The target is a tRNA-specific adenosine deaminase, an enzyme that converts adenosine to inosine in transfer RNA.

Target sequence: MCVRIIINHLGNNTIMSQHYRDEFWMRQAISLAERAEADGEVPVGAVLVLNDQIISEGWNSSIRNHDPTAHAEIIALRQGGRRIGNYRLLNTAMYVTLEPCIMCAGAIIHARIGRVVFGARDSKNSAAGSLLNVLVHPGINHHILITGSVLAPACADQLNNFFRHRRHQQREQHLS

The binder is a helical minibinder of 77 residues.

Starting sequence: MSEEDKKIRKYKVAKHMFKMLDFLFEVLEESGDNEEIVEEAKEALEFLEEIFKKNKFSPEDRKKLEKKMEEVKKKLQ

In silico complex, binder last:
Amino acid sequence: MCVRIIINHLGNNTIMSQHYRDEFWMRQAISLAERAEADGEVPVGAVLVLNDQIISEGWNSSIRNHDPTAHAEIIALRQGGRRIGNYRLLNTAMYVTLEPCIMCAGAIIHARIGRVVFGARDSKNSAAGSLLNVLVHPGINHHILITGSVLAPACADQLNNFFRHRRHQQREQHLS
Amino acid sequence: MSEEDKKIRKYKVAKHMFKMLDFLFEVLEESGDNEEIVEEAKEALEFLEEIFKKNKFSPEDRKKLEKKMEEVKKKLQ
Repeated sequence: MCVRIIINHLGNNTIMSQHYRDEFWMRQAISLAERAEADGEVPVGAVLVLNDQIISEGWNSSIRNHDPTAHAEIIALRQGGRRIGNYRLLNTAMYVTLEPCIMCAGAIIHARIGRVVFGARDSKNSAAGSLLNVLVHPGINHHILITGSVLAPACADQLNNFFRHRRHQQREQHLS
Repeated sequence: MSEEDKKIRKYKVAKHMFKMLDFLFEVLEESGDNEEIVEEAKEALEFLEEIFKKNKFSPEDRKKLEKKMEEVKKKLQ
């Protein structure tokens, strides 16, 4: 889809793809992941969008808040619910830099999110893999659209750089 | 949370709008005679105009965004 336009006019290198809408919102989520990293958290960011209006933002805060549920998605859902005045967040799209885990997938279903867009896959805890059946299961009364791999390299690089730096810091603390 | 931190969160969307507008301007300068590139740039500008209408920005950011969007519009003529 996007590749045809790029190939036809500028080869493979300069024009924004026709998925520029999803990339725009994913860049906002990436910026939120940078805030999580600055706080010493795993760099995951999320935004909730309704009709091109940003409704809420979240970034991973599990360590700082001492809360195992304080994932970017959960924080964005809570903020979105307070903003809208309803725990059902119909017709919204969630953009998140990392594939949702099983906890967040369940929360997304309960929130009646219309669409989930994610960046990097989590091969260890792949919710889109075996949990794709959970998000789109025929027994669920609410259909959720799923789009993956939006700015996946940038999202994956954030995570890889974070874990590389954490490993280096642990070695330096051990040497002191 | 400080009022400055809340203000920064409120206007963070503007940063990404500026980047997208700068990119569109540069692409149109280099390839503004390519009909498909022009059409994609028009669609991208329409998207940015919707974001501009539906989201809040500082008075300074609004003024700068309007100026940049107008510059891109001129390139599309």

The site centers on a target helix bearing Y20, R21, F24, W25, Q28 and R35, flanked by the N51–D52 loop and strand residues such as I54 and E57. The binder faces it with its first two helices. All structures and outcomes here come from computation, not experiment. Each step alters the working design, meaning the best so far, and is compared with it.

Q: What does F47K, in binder helix 2, do?

A: It underperforms badly in silico. F47 lies against the target's R21, F24 and D52, whereas the lysine variant cannot be placed reliably. A flexible, charged chain is probably a poor substitute for a ring beside the target's F24. F47 stays.

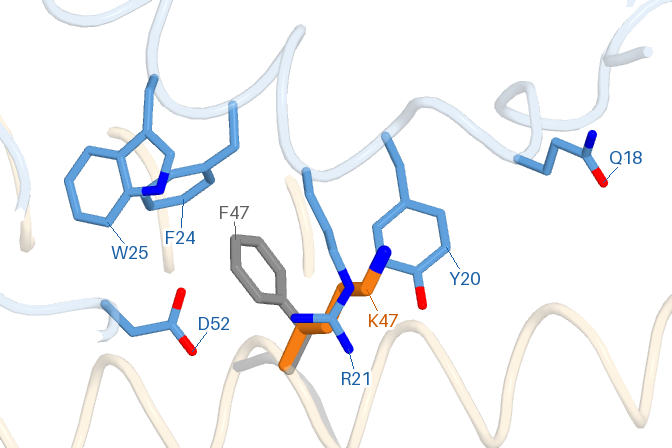
F47K overlaid on the earlier pose near target R21, F24 and D52, with the old side chain gray, the new one orange and target residues blue. Here and below, any dashes link polar atoms that lie close in one sampled model; the text counts only contacts that most of the models share.

Q: How does E40D, also in helix 2, fare?

A: It outperforms the start in silico and becomes the working design. E40 rests on the target's I5; the shorter aspartate rests on I6 and forms a salt bridge with R4. The binder shifts, pairing its D5 with target R35 and its R9 with target E57, while its E36 leaves target H9. Better charge pairing may explain the gain.

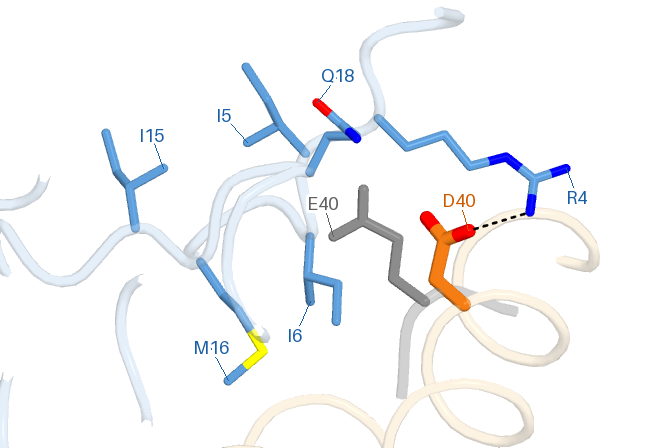
E40D with target R4, I5 and I6.

Q: What follows from I37K in helix 2?

A: The design underperforms by a wide margin, so I37 remains. Isoleucine leans on the target's H9, but lysine finds no lasting partner. As the pose moves, binder K54 gains a salt bridge with target D52, but binder F47 loses its contact with D52 and binder K12 its bridge with target E34. The nonpolar contact may help hold the binder in position.

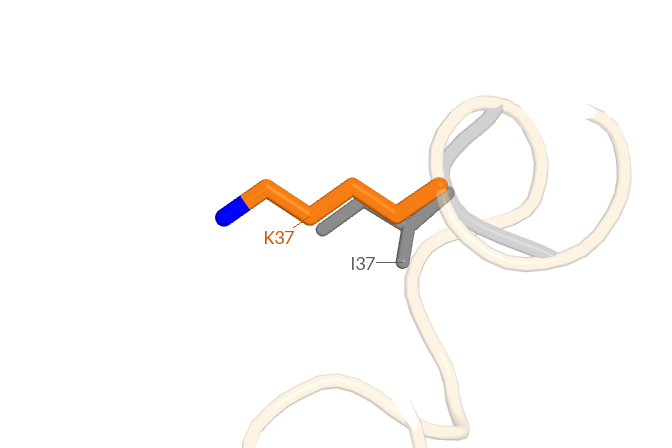
I37K, with the old binder overlaid on the new pose and no target residue near enough to draw.

Q: What happens with F47M?

A: This change falls far behind in silico and is dropped. F47 now touches the target's Y20, R21, F24 and D52; with methionine, the binder's placement is uncertain. Methionine is nonpolar, which suggests that greasiness alone cannot replace the ring.

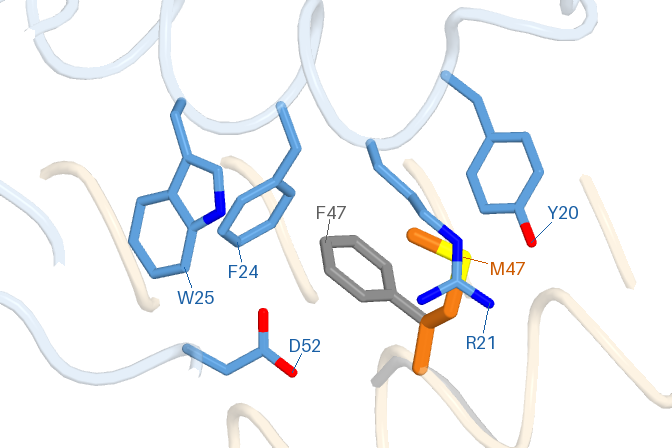
F47M overlaid on the earlier pose near target Y20, R21, F24 and D52.

Q: And A44S, in the same helix?

A: It underperforms heavily, and alanine is retained. A44 sits against the target's Y20, and serine leaves no dependable model of the complex. A hydroxyl may be costly to bury against that ring, and serine also favors helices less.

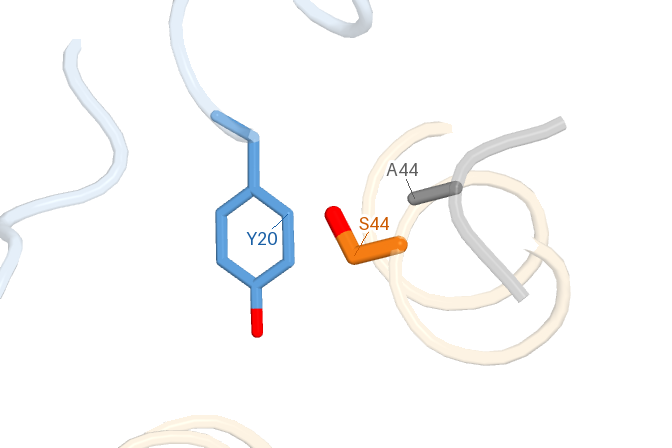
A44S beside target Y20.

Q: What does F47L do?

A: Leucine greatly underperforms phenylalanine and is set aside. No trustworthy arrangement replaces the contacts of F47 with target Y20, R21, F24 and D52. Alongside lysine and methionine, this points to a need for a broad, flat aromatic face.

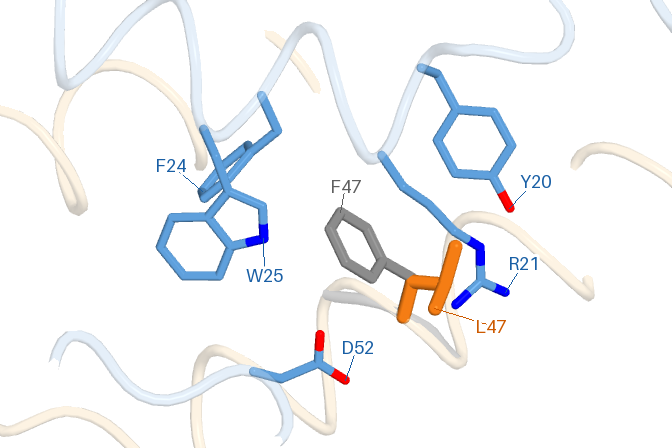
F47L overlaid on the earlier pose near target Y20, R21, F24 and D52.

Q: How does E43R, in helix 2, turn out?

A: It underperforms sharply in silico, so E43 stays. The glutamate forms a salt bridge with the target's R4, while the arginine variant has no well-defined position on the target. Reversing the charge plausibly turns attraction into repulsion.

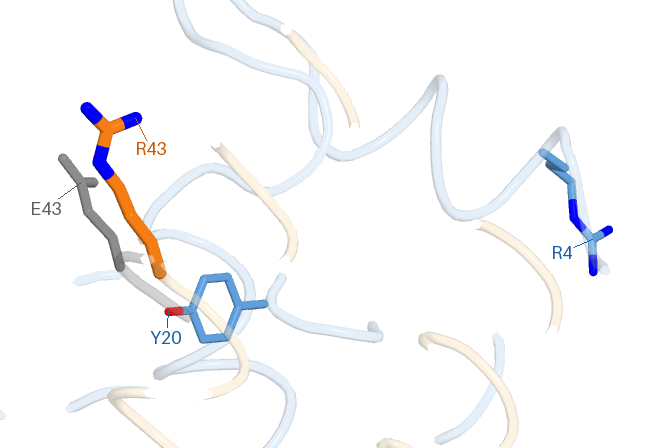
E43R with target R4 and Y20.

Q: What if D5E and V27F in helix 1 accompany I37L and F47K?

A: The set strongly underperforms, and none of it is kept. Beforehand, binder D5 pairs with target R35, V27 grazes target I6, I37 meets target H9, and F47 covers the patch around target F24. Afterwards the docking is unresolved. F47K was damaging alone and could account for this, so the other changes cannot be judged.

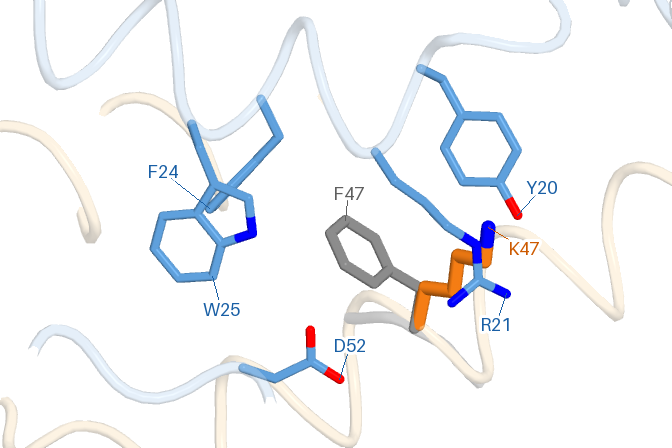
F47K overlaid on the earlier pose near target Y20, F24 and W25.

Q: What comes of E50S, in helix 2?

A: Serine outperforms glutamate in silico and joins the working design. E50 only brushes the target's D52, acid beside acid, whereas S50 nestles against it and makes a hydrogen bond. Trading likely repulsion for a small donor seems to suit this loop. The pose adjusts, bringing binder I8 onto target R35 and W59 and binder V13 onto target I54, while the salt bridges from binder D5 and R9 lapse.

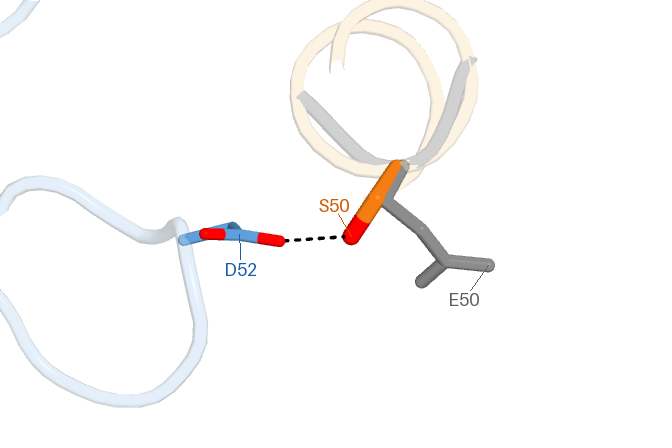
E50S beside target D52.

Q: How do E26N, in helix 1, and S50K do together?

A: They underperform severely and are discarded. Binder E26 has only a glancing contact with target N12, and S50 is hydrogen-bonded to target D52; the variant cannot be positioned with any certainty. Lysine might complement D52 in charge yet be too long for the spot, though the pairing leaves the cause open.

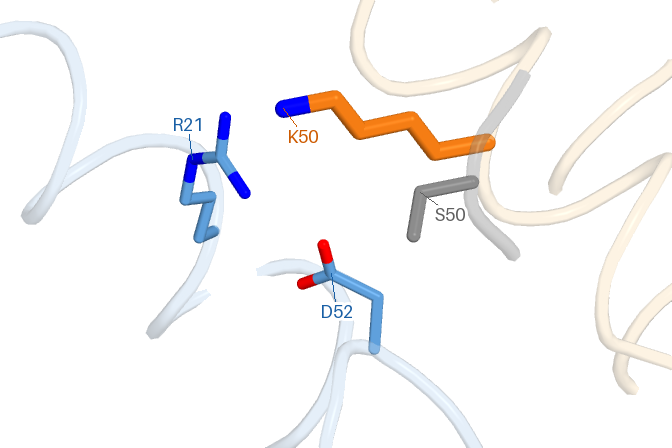
S50K with target R21 and D52.

Q: What about E43W with F47L?

A: The pair lands far below the working design in silico and is not adopted. Binder E43 by now just skims target Y20 and R21, while F47 also reaches target W25. No credible complex emerges with both replaced. F47L already underperformed alone, so all this shows of tryptophan is that it offers no rescue.

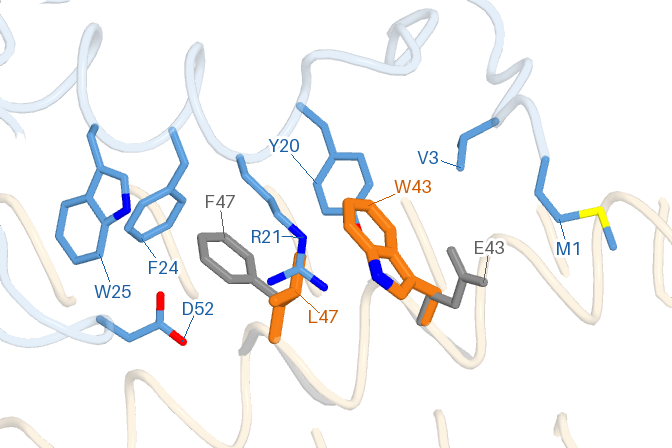
F47L and E43W overlaid on the earlier pose near target Y20, R21, F24 and W25.

Q: What do K12L and V13H, in helix 1, do?

A: Together they outperform the working design, and both are carried forward. K12 hardly reaches the target's Q28, but leucine settles against F24, W25, Q28 and I54. V13 lies on target F24 and I54; histidine instead has a backbone hydrogen bond to Q28. The binder shifts, and its H16 gains a hydrogen bond to target R27 while losing one to target S31. Leucine may be taking over the nonpolar patch, but neither change is tested alone.

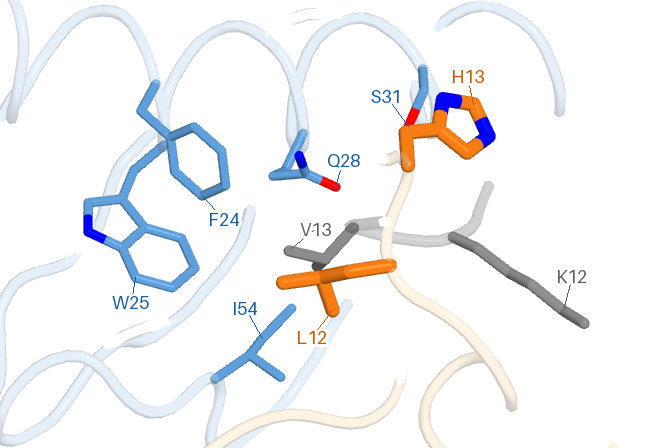
K12L and V13H with target F24, W25, Q28 and I54.

Q: What is the effect of K19M, in helix 1?

A: A large underperformance in silico, so K19 is kept. Lysine lies along the target's I15, and the methionine variant has no convincing fit. Methionine would seem to suit an isoleucine neighbor, so the contacts do not explain this result.

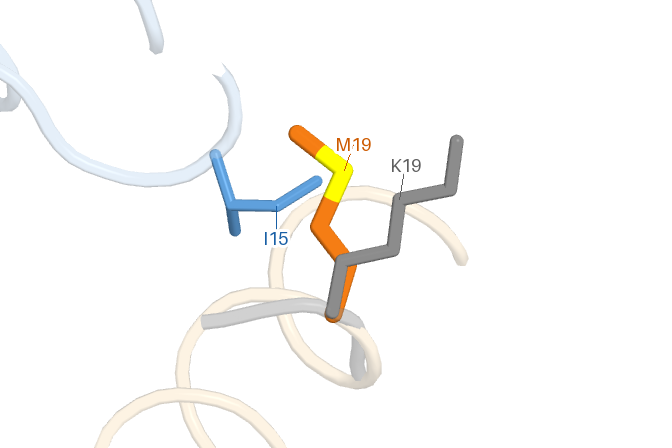
K19M overlaid on the earlier pose beside target I15.

Q: How does R9S, in helix 1, compare?

A: It performs about level with the working design, which keeps R9. Arginine hydrogen-bonds to target S31 and meets target E57 through a salt bridge and a backbone hydrogen bond. Serine keeps the backbone bond and makes another hydrogen bond to E57, while binder H16 loses its bond to target R27. The salt bridge appears dispensable here.

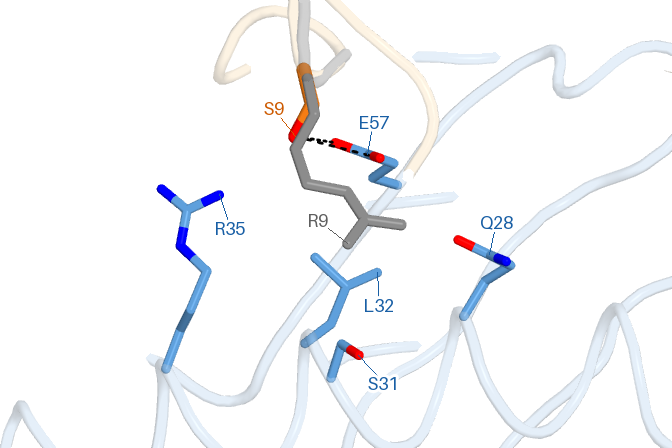
R9S with target S31, R35 and E57.

Q: What does H13L do?

A: It outperforms histidine in silico and enters the working design. In place of the backbone hydrogen bond to target Q28, leucine presses against target F24, W25 and I54, a nonpolar surface that likely suits it better. In the shifted pose, binder L12 moves from target Q28 and I54 to target S31, and binder H16 bonds to target Q28 instead of R27.

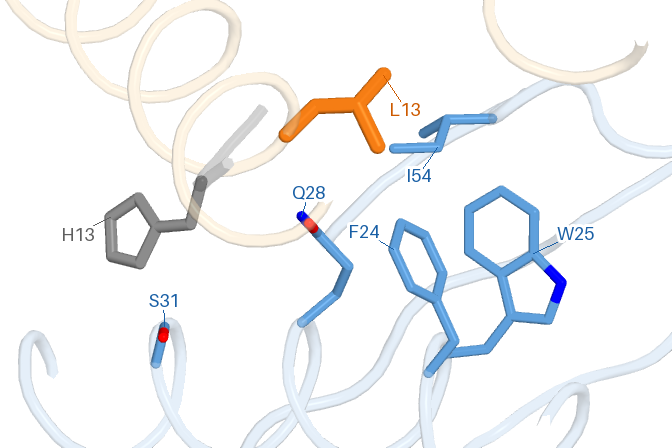
H13L with target F24, W25, Q28 and I54.

Q: What results from M17I, V27L and S31N in binder helix 1, plus R62K in helix 3?

A: The combination outperforms the working design and is kept. I17 touches target F24 just as M17 does, and L27 brushes target I7 where valine has no stable contact. Binder positions 31 and 62 make no consistent contact before or after. The pose moves, placing binder M1 on target W59 and giving binder R9 hydrogen bonds to target Q28, while binder L12 leaves target S31. No single change can be credited.

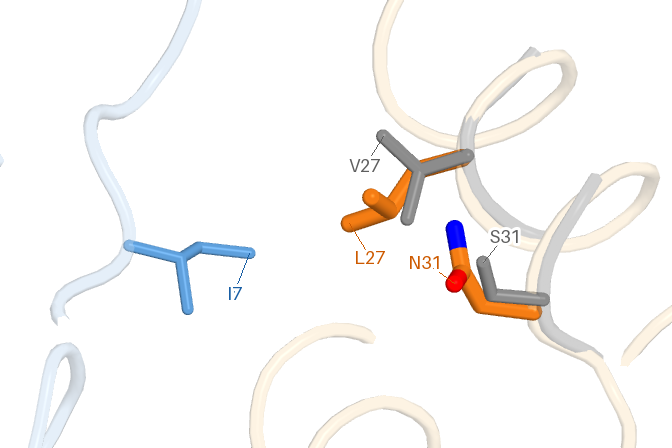
V27L and S31N near target I7, with the old binder overlaid on the new pose.

That design is the best overall. It far outperforms the start in silico, with a confidently predicted interface, and carries K12L, V13L, M17I, V27L, S31N, E40D, E50S and R62K.

Final sequence: MSEEDKKIRKYLLAKHIFKMLDFLFELLEENGDNEEIVEDAKEALEFLESIFKKNKFSPEDKKKLEKKMEEVKKKLQ

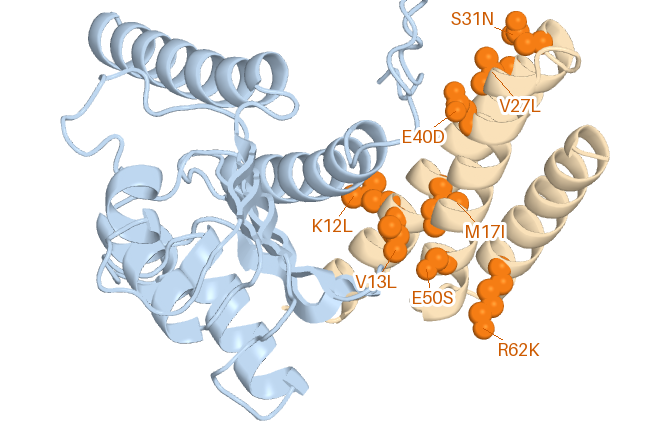
The final complex, with the target pale blue, the binder pale orange and side chains that differ from the start as orange spheres.

The predictions favor a nonpolar face around the target's F24, supplied by binder L13, I17, M20, F47, L48 and I51. Position 47 prefers phenylalanine to every substitute tried, position 13 prefers leucine to histidine, and position 44 prefers alanine to serine against target Y20.

Around that core, they favor polar partners: a small hydrogen-bond donor at binder position 50 for target D52, with binder K54 and N55 bonding to the nearby target backbone. Binder H16 and R9 engage target Q28, although serine did about as well at position 9 when tried.

The predictions also favor aspartate at binder position 40, though it is not among the final contacts. They disfavor a positive charge at positions 37 or 43, methionine at 19, an acid facing target D52 and, most consistently, losing the ring at position 47.